Researcher: The residue that stands out at this site is a histidine on a target helix, with greasy side chains around it and an acidic one nearby. The target is the HTH hxlR-type domain-containing protein from Microbacterium sp. Leaf320, and the binder is a three-helix miniprotein.

Target: MVRDMLALTSDRWSLVVIHALAQGPVRFSHLMSDVTGVSHRMLTQTLRRLQRDGLVARTSYPESPPRVEDELTGLGASFSQPLDAMVRWTVTHQDAIEASRDRFDS

Starting binder: PLPGETEEERKRRLRKEGVATLLRIMDAIEANKGDPGKARMVRRLYVLMMQLVLAMFARDHDAAERLIAQVDEVLA

Modelled complex:
């Protein structure tokens, strides 16, 4: 369990998709257009993984044509908070990290 | 890569530009996240923010450079 959750942090598309859903439900076609570099196959696989882990829910509305949306579950939304913290930490400390790397490599 | 720039100079430049770009993204999200007319732009910014962080962490300088350019385009 813990090892599987840590694997989420190494899967770039899962992290990106969680952020893409941060504001609420999004259509698959809009995710495709807004997530630079993702293929249809990769986005499909990523959403399936997130659904399997309980982080994303998919809803189909009976329209013509049918409208399908993906959104974060309560569990998924709770995971976006640690991710936001990681981004803010990176912004705050990137210069210090790179300075340390430069000293080590010199 | 800029003309005459060494690879070390490029890495240092992209690190500084990456951090500055992340700050610009965060400001733009805060300024626009309550505006329904800007919902797609804000979603795009969230995506670009995460992609840029991951590229910088991985030291993927080519990806970081492309992502910085895309942020410039979105904010133009």
């Amino acid at each position: 369990m813990v090892r599987d959750m840590l694997a989420l942090t190494s899967d770039r598309w899962s992290l990106v998709v969680i952020h893409a859903l941060a504001q609420g439900p999004v259509r698959f076609s809009h995710l495709m257009s807004d997530v630079t570099g993702v293929s249809h196959r990769m986005l499909t696989q990523t959403l399936r993984r997130l659904q399997r882990d309980g982080l994303v829910a998919r809803t189909s509305y009976p329209e013509s044509p049918p409208r399908v949306e993906d959104e974060l579950t309560g569990l998924g939304a709770s995971f976006s908070q640690p991710l936001d913290a990681m981004v803010r930490w990176t912004v705050t400390h990137q210069d210090a990290i790179e300075a340390s790397r430069d000293r080590f490599d010199s | 890569p800029l003309p005459g720039e060494t690879e070390e100079e490029r890495k240092r430049r992209l690190r500084k530009e990456g951090v500055a770009t992340l700050l610009r993204i965060m400001d733009a999200i805060e300024a626009n996240k309550g505006d329904p007319g800007k919902a797609r732009m804000v979603r795009r910014l969230y995506v670009l923010m995460m992609q840029l962080v991951l590229a910088m962490f991985a030291r993927d300088h080519d990806a970081a450079e492309r992502l910085i350019a895309q942020v410039d385009e979105v904010l133009a």

What meets that histidine at the outset?

Modeller: It is H19 of the target. The binder's Y46 and M50, both on helix 2, pack against it. Helix 2 also lies along target residues L15, V16, A20 and V35, while R40 and R43 form salt bridges with target D34. Helix 1 covers V91 and Q94. Nobody has made or assayed any of these proteins: the structures are computed, and so is every effect on binding.

Researcher: The starting design is the first incumbent. What does M50L do, in the middle of helix 2?

Modeller: It ranks far lower, so the incumbent stays. M50 packs on target L15, V16 and H19, whereas the model finds no placement for L50 that can be trusted. Both side chains are hydrophobic, but leucine is branched and shorter, so shape may matter here as well as greasiness.

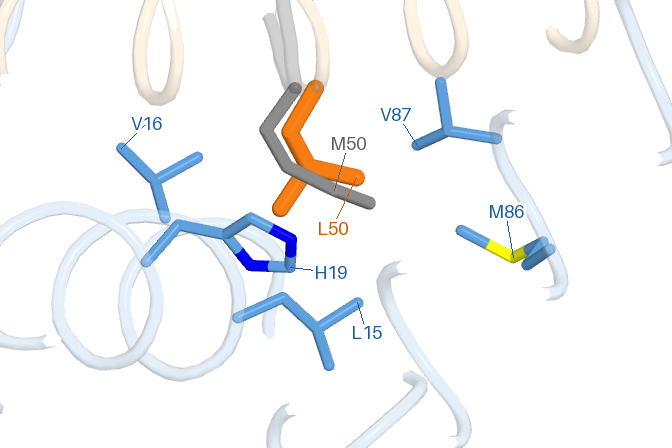
M50L beside target L15, V16, H19, M86 and V87, with the old side chain gray, the new one orange and the target's residues blue. The close-ups each come from a single predicted structure, whose polar contacts are dashed; some don't hold up in repeat predictions, and the text doesn't count them.

Researcher: And next door, M49Q?

Modeller: A large predicted gain, and this candidate becomes the incumbent. M49 only packs on target V87. Q49 keeps that contact and adds a hydrogen bond to H19, probably because its amide offers polarity that methionine lacks.

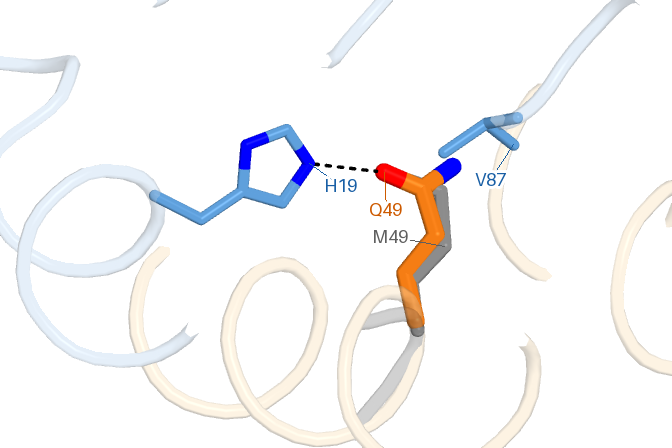
M49Q beside target H19 and V87.

Researcher: With Q49 in place, the next candidate joins R15M on helix 1 to A39S and M50Q on helix 2.

Modeller: It comes out level with the incumbent, which is kept. M15 still packs on target E98, and S39 makes a hydrogen bond to Q23 through its backbone. Q50 keeps L15, V16 and H19 but gives up L83 and M86. It also hydrogen-bonds H19, while Q49 loses its own bond there. That looks like an exchange, though three substitutions together can't be separated.

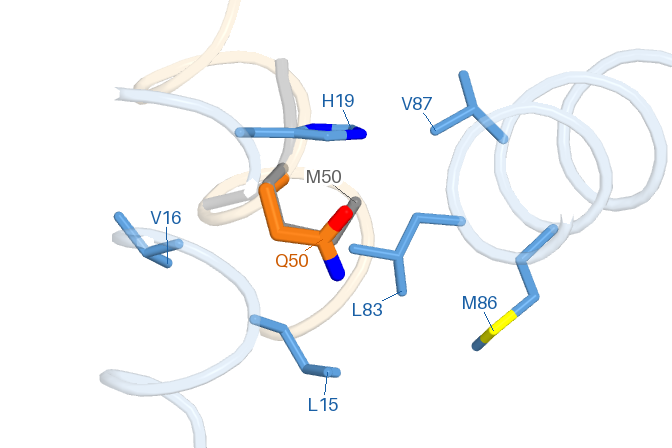
M50Q beside target L15, V16, H19, L83, M86 and V87.

Researcher: L22E+L23F+R44F puts an acid and a ring on helix 1, and another ring on helix 2.

Modeller: No real change is predicted, and the incumbent holds. L22 and L23 pack on target V91, as do E22 and F23. R44 packs on D34, and so does F44. The contacts survive large changes in chemistry, perhaps because these positions are only partly buried.

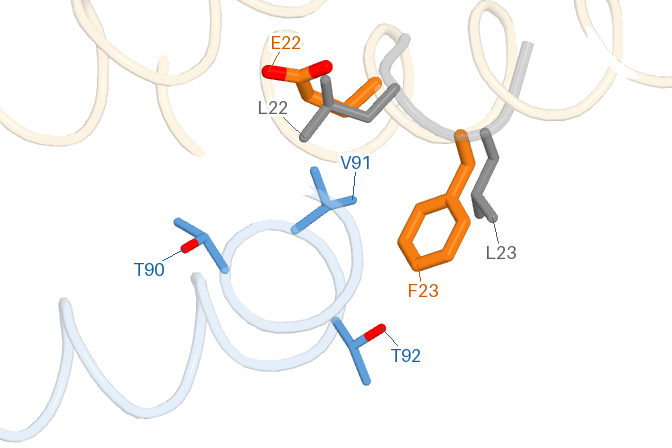
L22E and L23F beside target T90, V91 and T92.

Researcher: What about L54D+F57N+R59Y, at the end of helix 2 and in the loop after it?

Modeller: This trio is expected to be a much weaker binder, so it is dropped. In the incumbent, L54 packs on target R12, F57 on M86, W89 and T90, and R59 on R101 despite their like charges. None of the three replacements has a reliable modelled position. Losing two hydrophobic side chains may be the cause, but the trio can't say which loss counts.

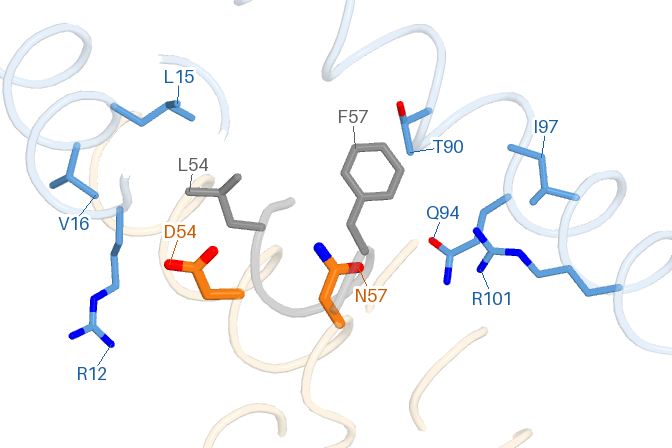
L54D and F57N beside target R12, L15, V16, T90, Q94, I97 and R101.

Researcher: Then take the loop position alone, as R59N.

Modeller: It ranks about level, and the incumbent stays. R59 packs on target R101, a like-charged neighbor, while N59 hardly reaches it. Easing a repulsion may offset the lost packing.

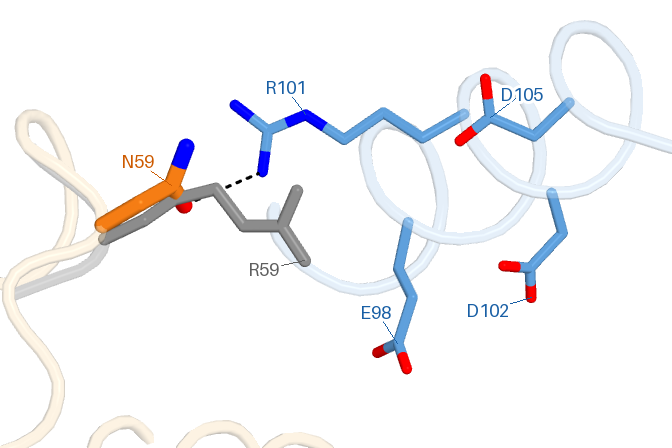
R59N beside target E98, R101, D102 and D105.

Researcher: V53L enlarges a side chain on helix 2.

Modeller: In silico it performs much like the incumbent, which is retained. V53 packs on target M86 and V87; L53 keeps both and adds T90. Elsewhere, M50 loses M86 and F57 loses W89, so the extra bulk may simply trade one set of contacts for another.

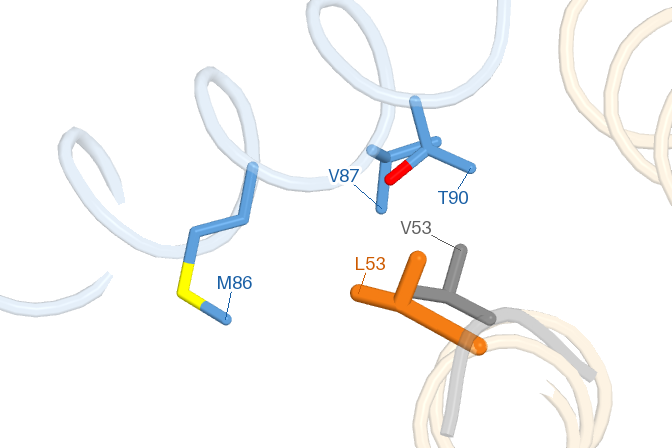
V53L beside target M86, V87 and T90.

Researcher: And V53E, at the same position?

Modeller: That substitution is expected to reduce affinity sharply, and the incumbent stands. The valine's packing on M86 and V87 gives way to a glutamate the model can't place with confidence. A charge is costly to bury against hydrophobic neighbors, which would also fit leucine being tolerated.

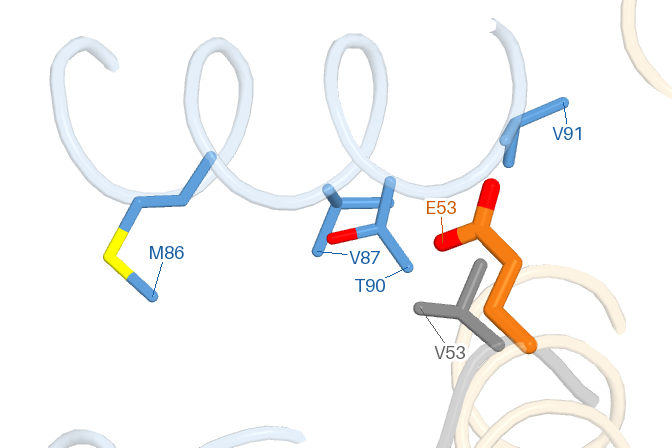
V53E beside target M86, V87, T90 and V91.

Researcher: Y46I+L54I+Q70Y changes two helix 2 positions and one on helix 3.

Modeller: It underperforms the incumbent by a wide margin and isn't carried forward. Y46 packs on target H19, A22 and Q23, and I46 loses A22. I54 keeps R12 and gains L15, while residue 70 only grazes T36 before and after. R43 also loses A20, and V47 loses V16. The damage seems spread out, and no single substitution can be blamed.

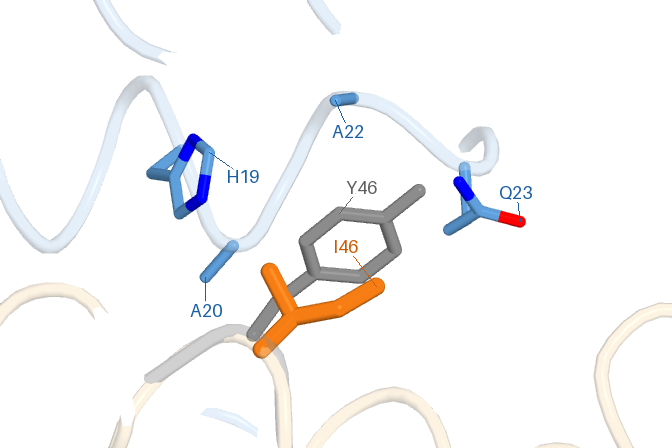
Y46I beside target H19, A20, A22 and Q23.

Researcher: R59E reverses the charge in the loop.

Modeller: Hardly any difference is predicted, so the incumbent remains. E59 still packs on target R101 and turns the like-charge contact into a salt bridge. That this brings no gain suggests an exposed pair, where water already serves both charges well.

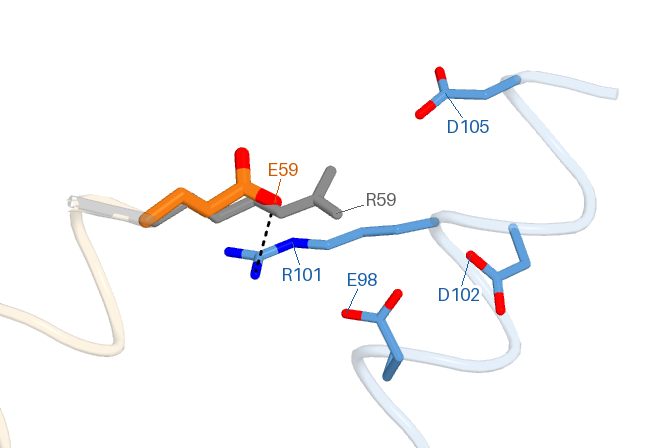
R59E beside target E98, R101, D102 and D105.

Researcher: L23P places a proline within helix 1.

Modeller: It ranks lower, and the incumbent is kept. P23 still packs on target V91, as L23 does, and R15 even gains a salt bridge with D102. The contacts don't account for the loss. The likelier reason is that proline disfavors the middle of a helix.

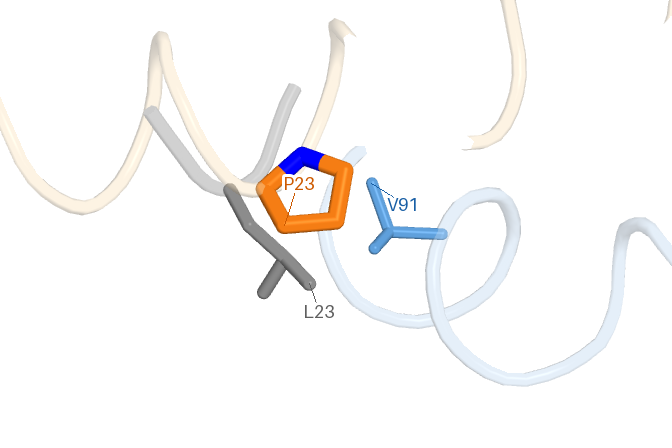
L23P beside target V91.

Researcher: L22V+Q49N+L54T trims three side chains at once.

Modeller: A severe loss is predicted, and the incumbent goes on unchanged. It has L22 on target V91, Q49 bonded to H19 and packed on V87, and L54 on R12. None of the replacements is placed reliably. All three are smaller, so lost reach may be to blame, but the shares can't be divided.

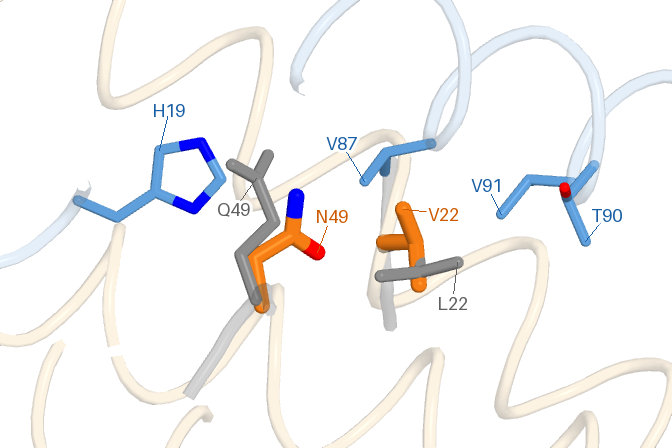
L22V and Q49N beside target H19, V87, T90 and V91.

Researcher: V19F goes the other way, adding bulk on helix 1.

Modeller: This candidate is expected to be a far weaker binder, leaving the incumbent in place. V19 packs on target V91 and Q94; F19 keeps only Q94. Contacts also disappear at a distance: Y46 loses A22, M50 loses L83 and F57 loses M86. The ring is probably too large for the space.

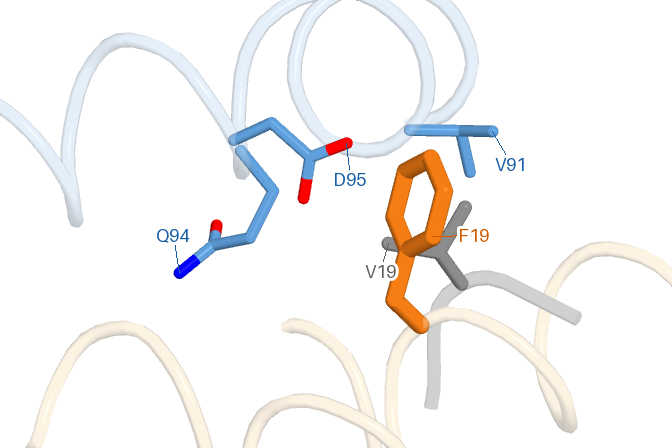
V19F beside target V91, Q94 and D95.

Researcher: Back to the histidine, with Y46N.

Modeller: It falls below the incumbent, which stays. Y46 packs on target H19, A22 and Q23, but N46 reaches only H19. Asparagine is smaller and has no ring, so lost contact area is a fair inference.

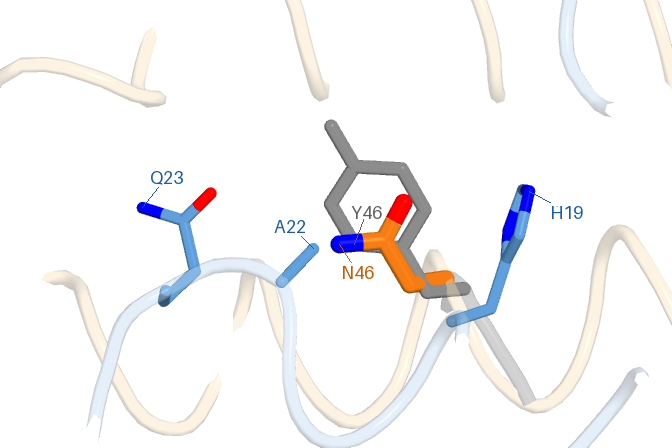
Y46N beside target H19, A22 and Q23.

Researcher: One turn along, V47H swaps a small hydrophobic residue for a polar ring.

Modeller: It ranks far lower, and the incumbent survives. V47 packs on target V16, A20, D34 and V35. H47 keeps D34 and V35, and its side chain hydrogen-bonds the backbone of D34 and T36, but V16 and A20 are lost. The new bonds apparently don't repay the lost hydrophobic packing.

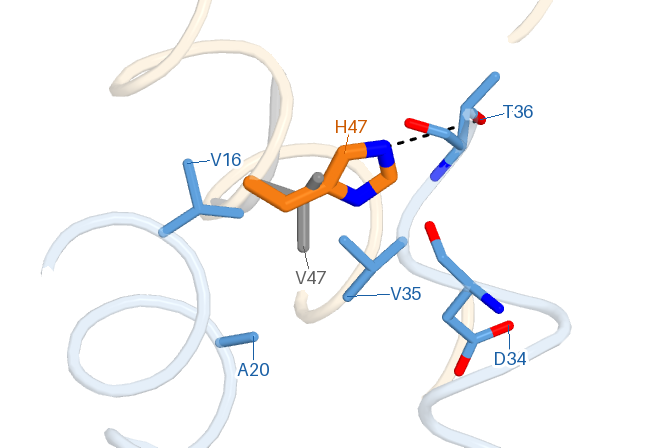
V47H beside target V16, A20, D34, V35 and T36.

Researcher: Y46E puts an acid opposite H19.

Modeller: A heavy predicted loss, so the incumbent is unchanged. The whole binder shifts in the model, and E46 has no steady contact with the target. L23, V42 and R44 each lose one too. Target D84 is close to this spot, so repulsion between acids is a plausible cause.

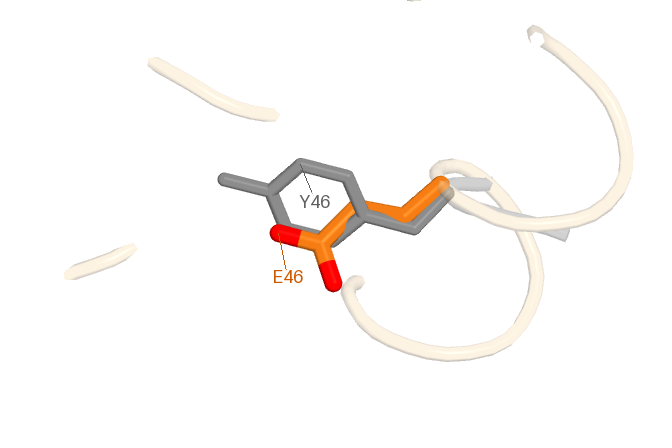
Y46E, with the old binder laid onto the new pose and no target residue close enough to be drawn.

Researcher: And the opposite charge, Y46R?

Modeller: This one outperforms in silico and becomes the incumbent. R46 gives up the tyrosine's packing on A22 and Q23 but keeps H19, adding hydrogen bonds to that residue's side chain and backbone. It also forms a salt bridge with D84. Arginine's positive charge suits the acid, just as glutamate's negative charge would not.

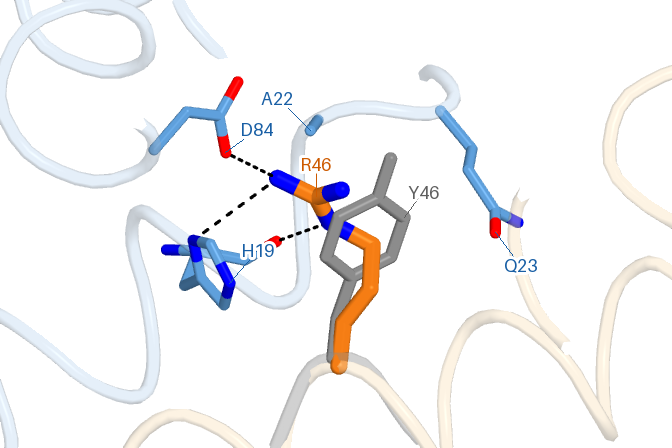
Y46R beside target H19, A22, Q23 and D84.

Researcher: Building on R46, the next candidate is G18S+L23Q+M26I, all on helix 1.

Modeller: It ranks higher and takes over as the incumbent. Residue 18 has no steady target contact before or after. L23 packs on target V91, which Q23 scarcely meets, while I26 packs firmly on V87, where M26 made only slight contact. Better hydrophobic packing from I26 may help, but the trio's gain can't be assigned to one member.

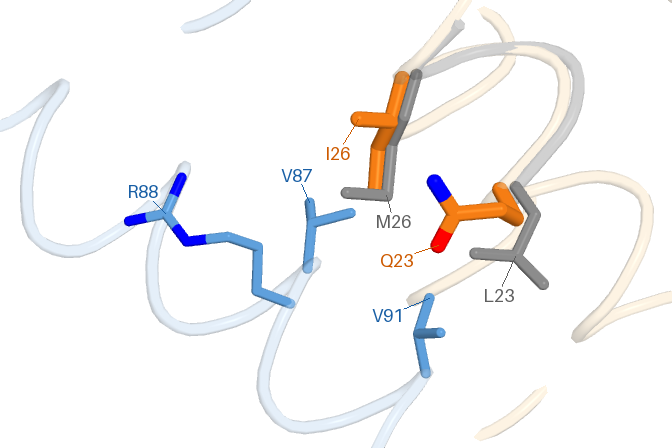
M26I and L23Q beside target V87, R88 and V91.

Researcher: F57N now tests the end of helix 2 by itself.

Modeller: It is expected to reduce affinity, so the incumbent stays. F57 packs on target M86 and T90, and N57 touches nothing steadily. L22 also loses T90, and I26 loses V87. A small polar side chain probably can't replace the ring's hydrophobic surface.

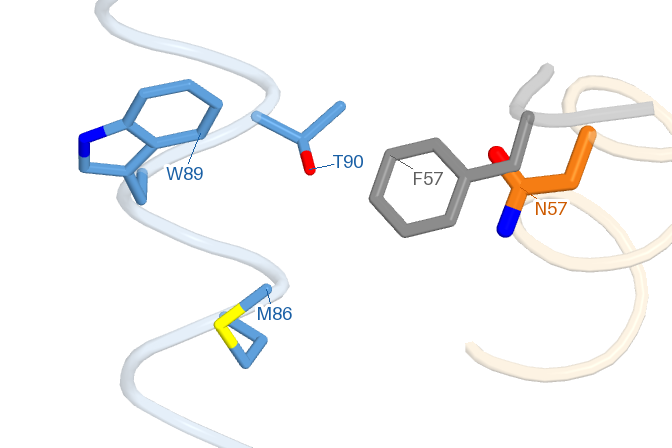
F57N beside target M86, W89 and T90.

Researcher: So which design finishes on top?

Modeller: The one carrying M49Q, Y46R, G18S, L23Q and M26I, predicted to be a far stronger binder than the start.

Final binder: PLPGETEEERKRRLRKESVATLQRIIDAIEANKGDPGKARMVRRLRVLQMQLVLAMFARDHDAAERLIAQVDEVLA

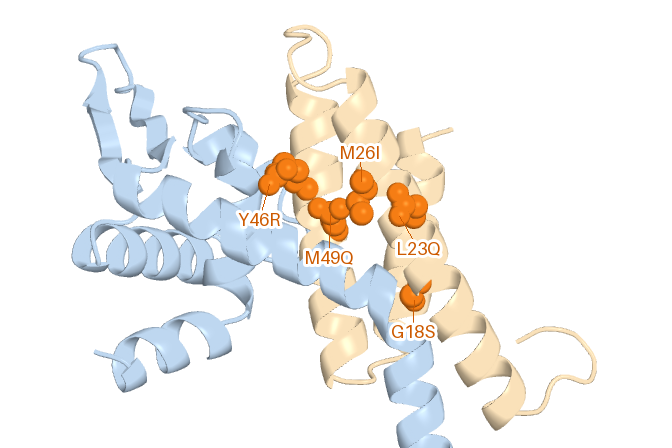
The whole final complex, target pale blue and binder pale orange, with the side chains that differ from the start as orange spheres.

Researcher: What does this target want from a binder?

Modeller: The predictions favor a mostly hydrophobic helix 2 with polar groups where H19 and D84 can use them. At 46, arginine serves both; asparagine does worse and glutamate much worse. Glutamine at 49 suits H19 while still packing on V87.

Around them, 47 favors a compact hydrophobic residue against V16 and V35, and histidine there costs a lot. Position 53 accepts valine or leucine but not glutamate. Position 57 favors phenylalanine over asparagine, against M86 and T90. At 50, methionine is far better than leucine, though glutamine passes within a trio. Leucine at 54 looks worth keeping, but its replacements were only tried in company.

On helix 1, valine at 19 is strongly preferred to phenylalanine. Position 23 tolerates varied side chains in combinations, but proline is best avoided. Isoleucine at 26 is promising, not proven. The loop arginine at 59 matters little: asparagine and glutamate do about as well.

The salt bridges from R40 and R43 to D34 persist in the final model. Neither arginine was varied, so their worth remains an open question.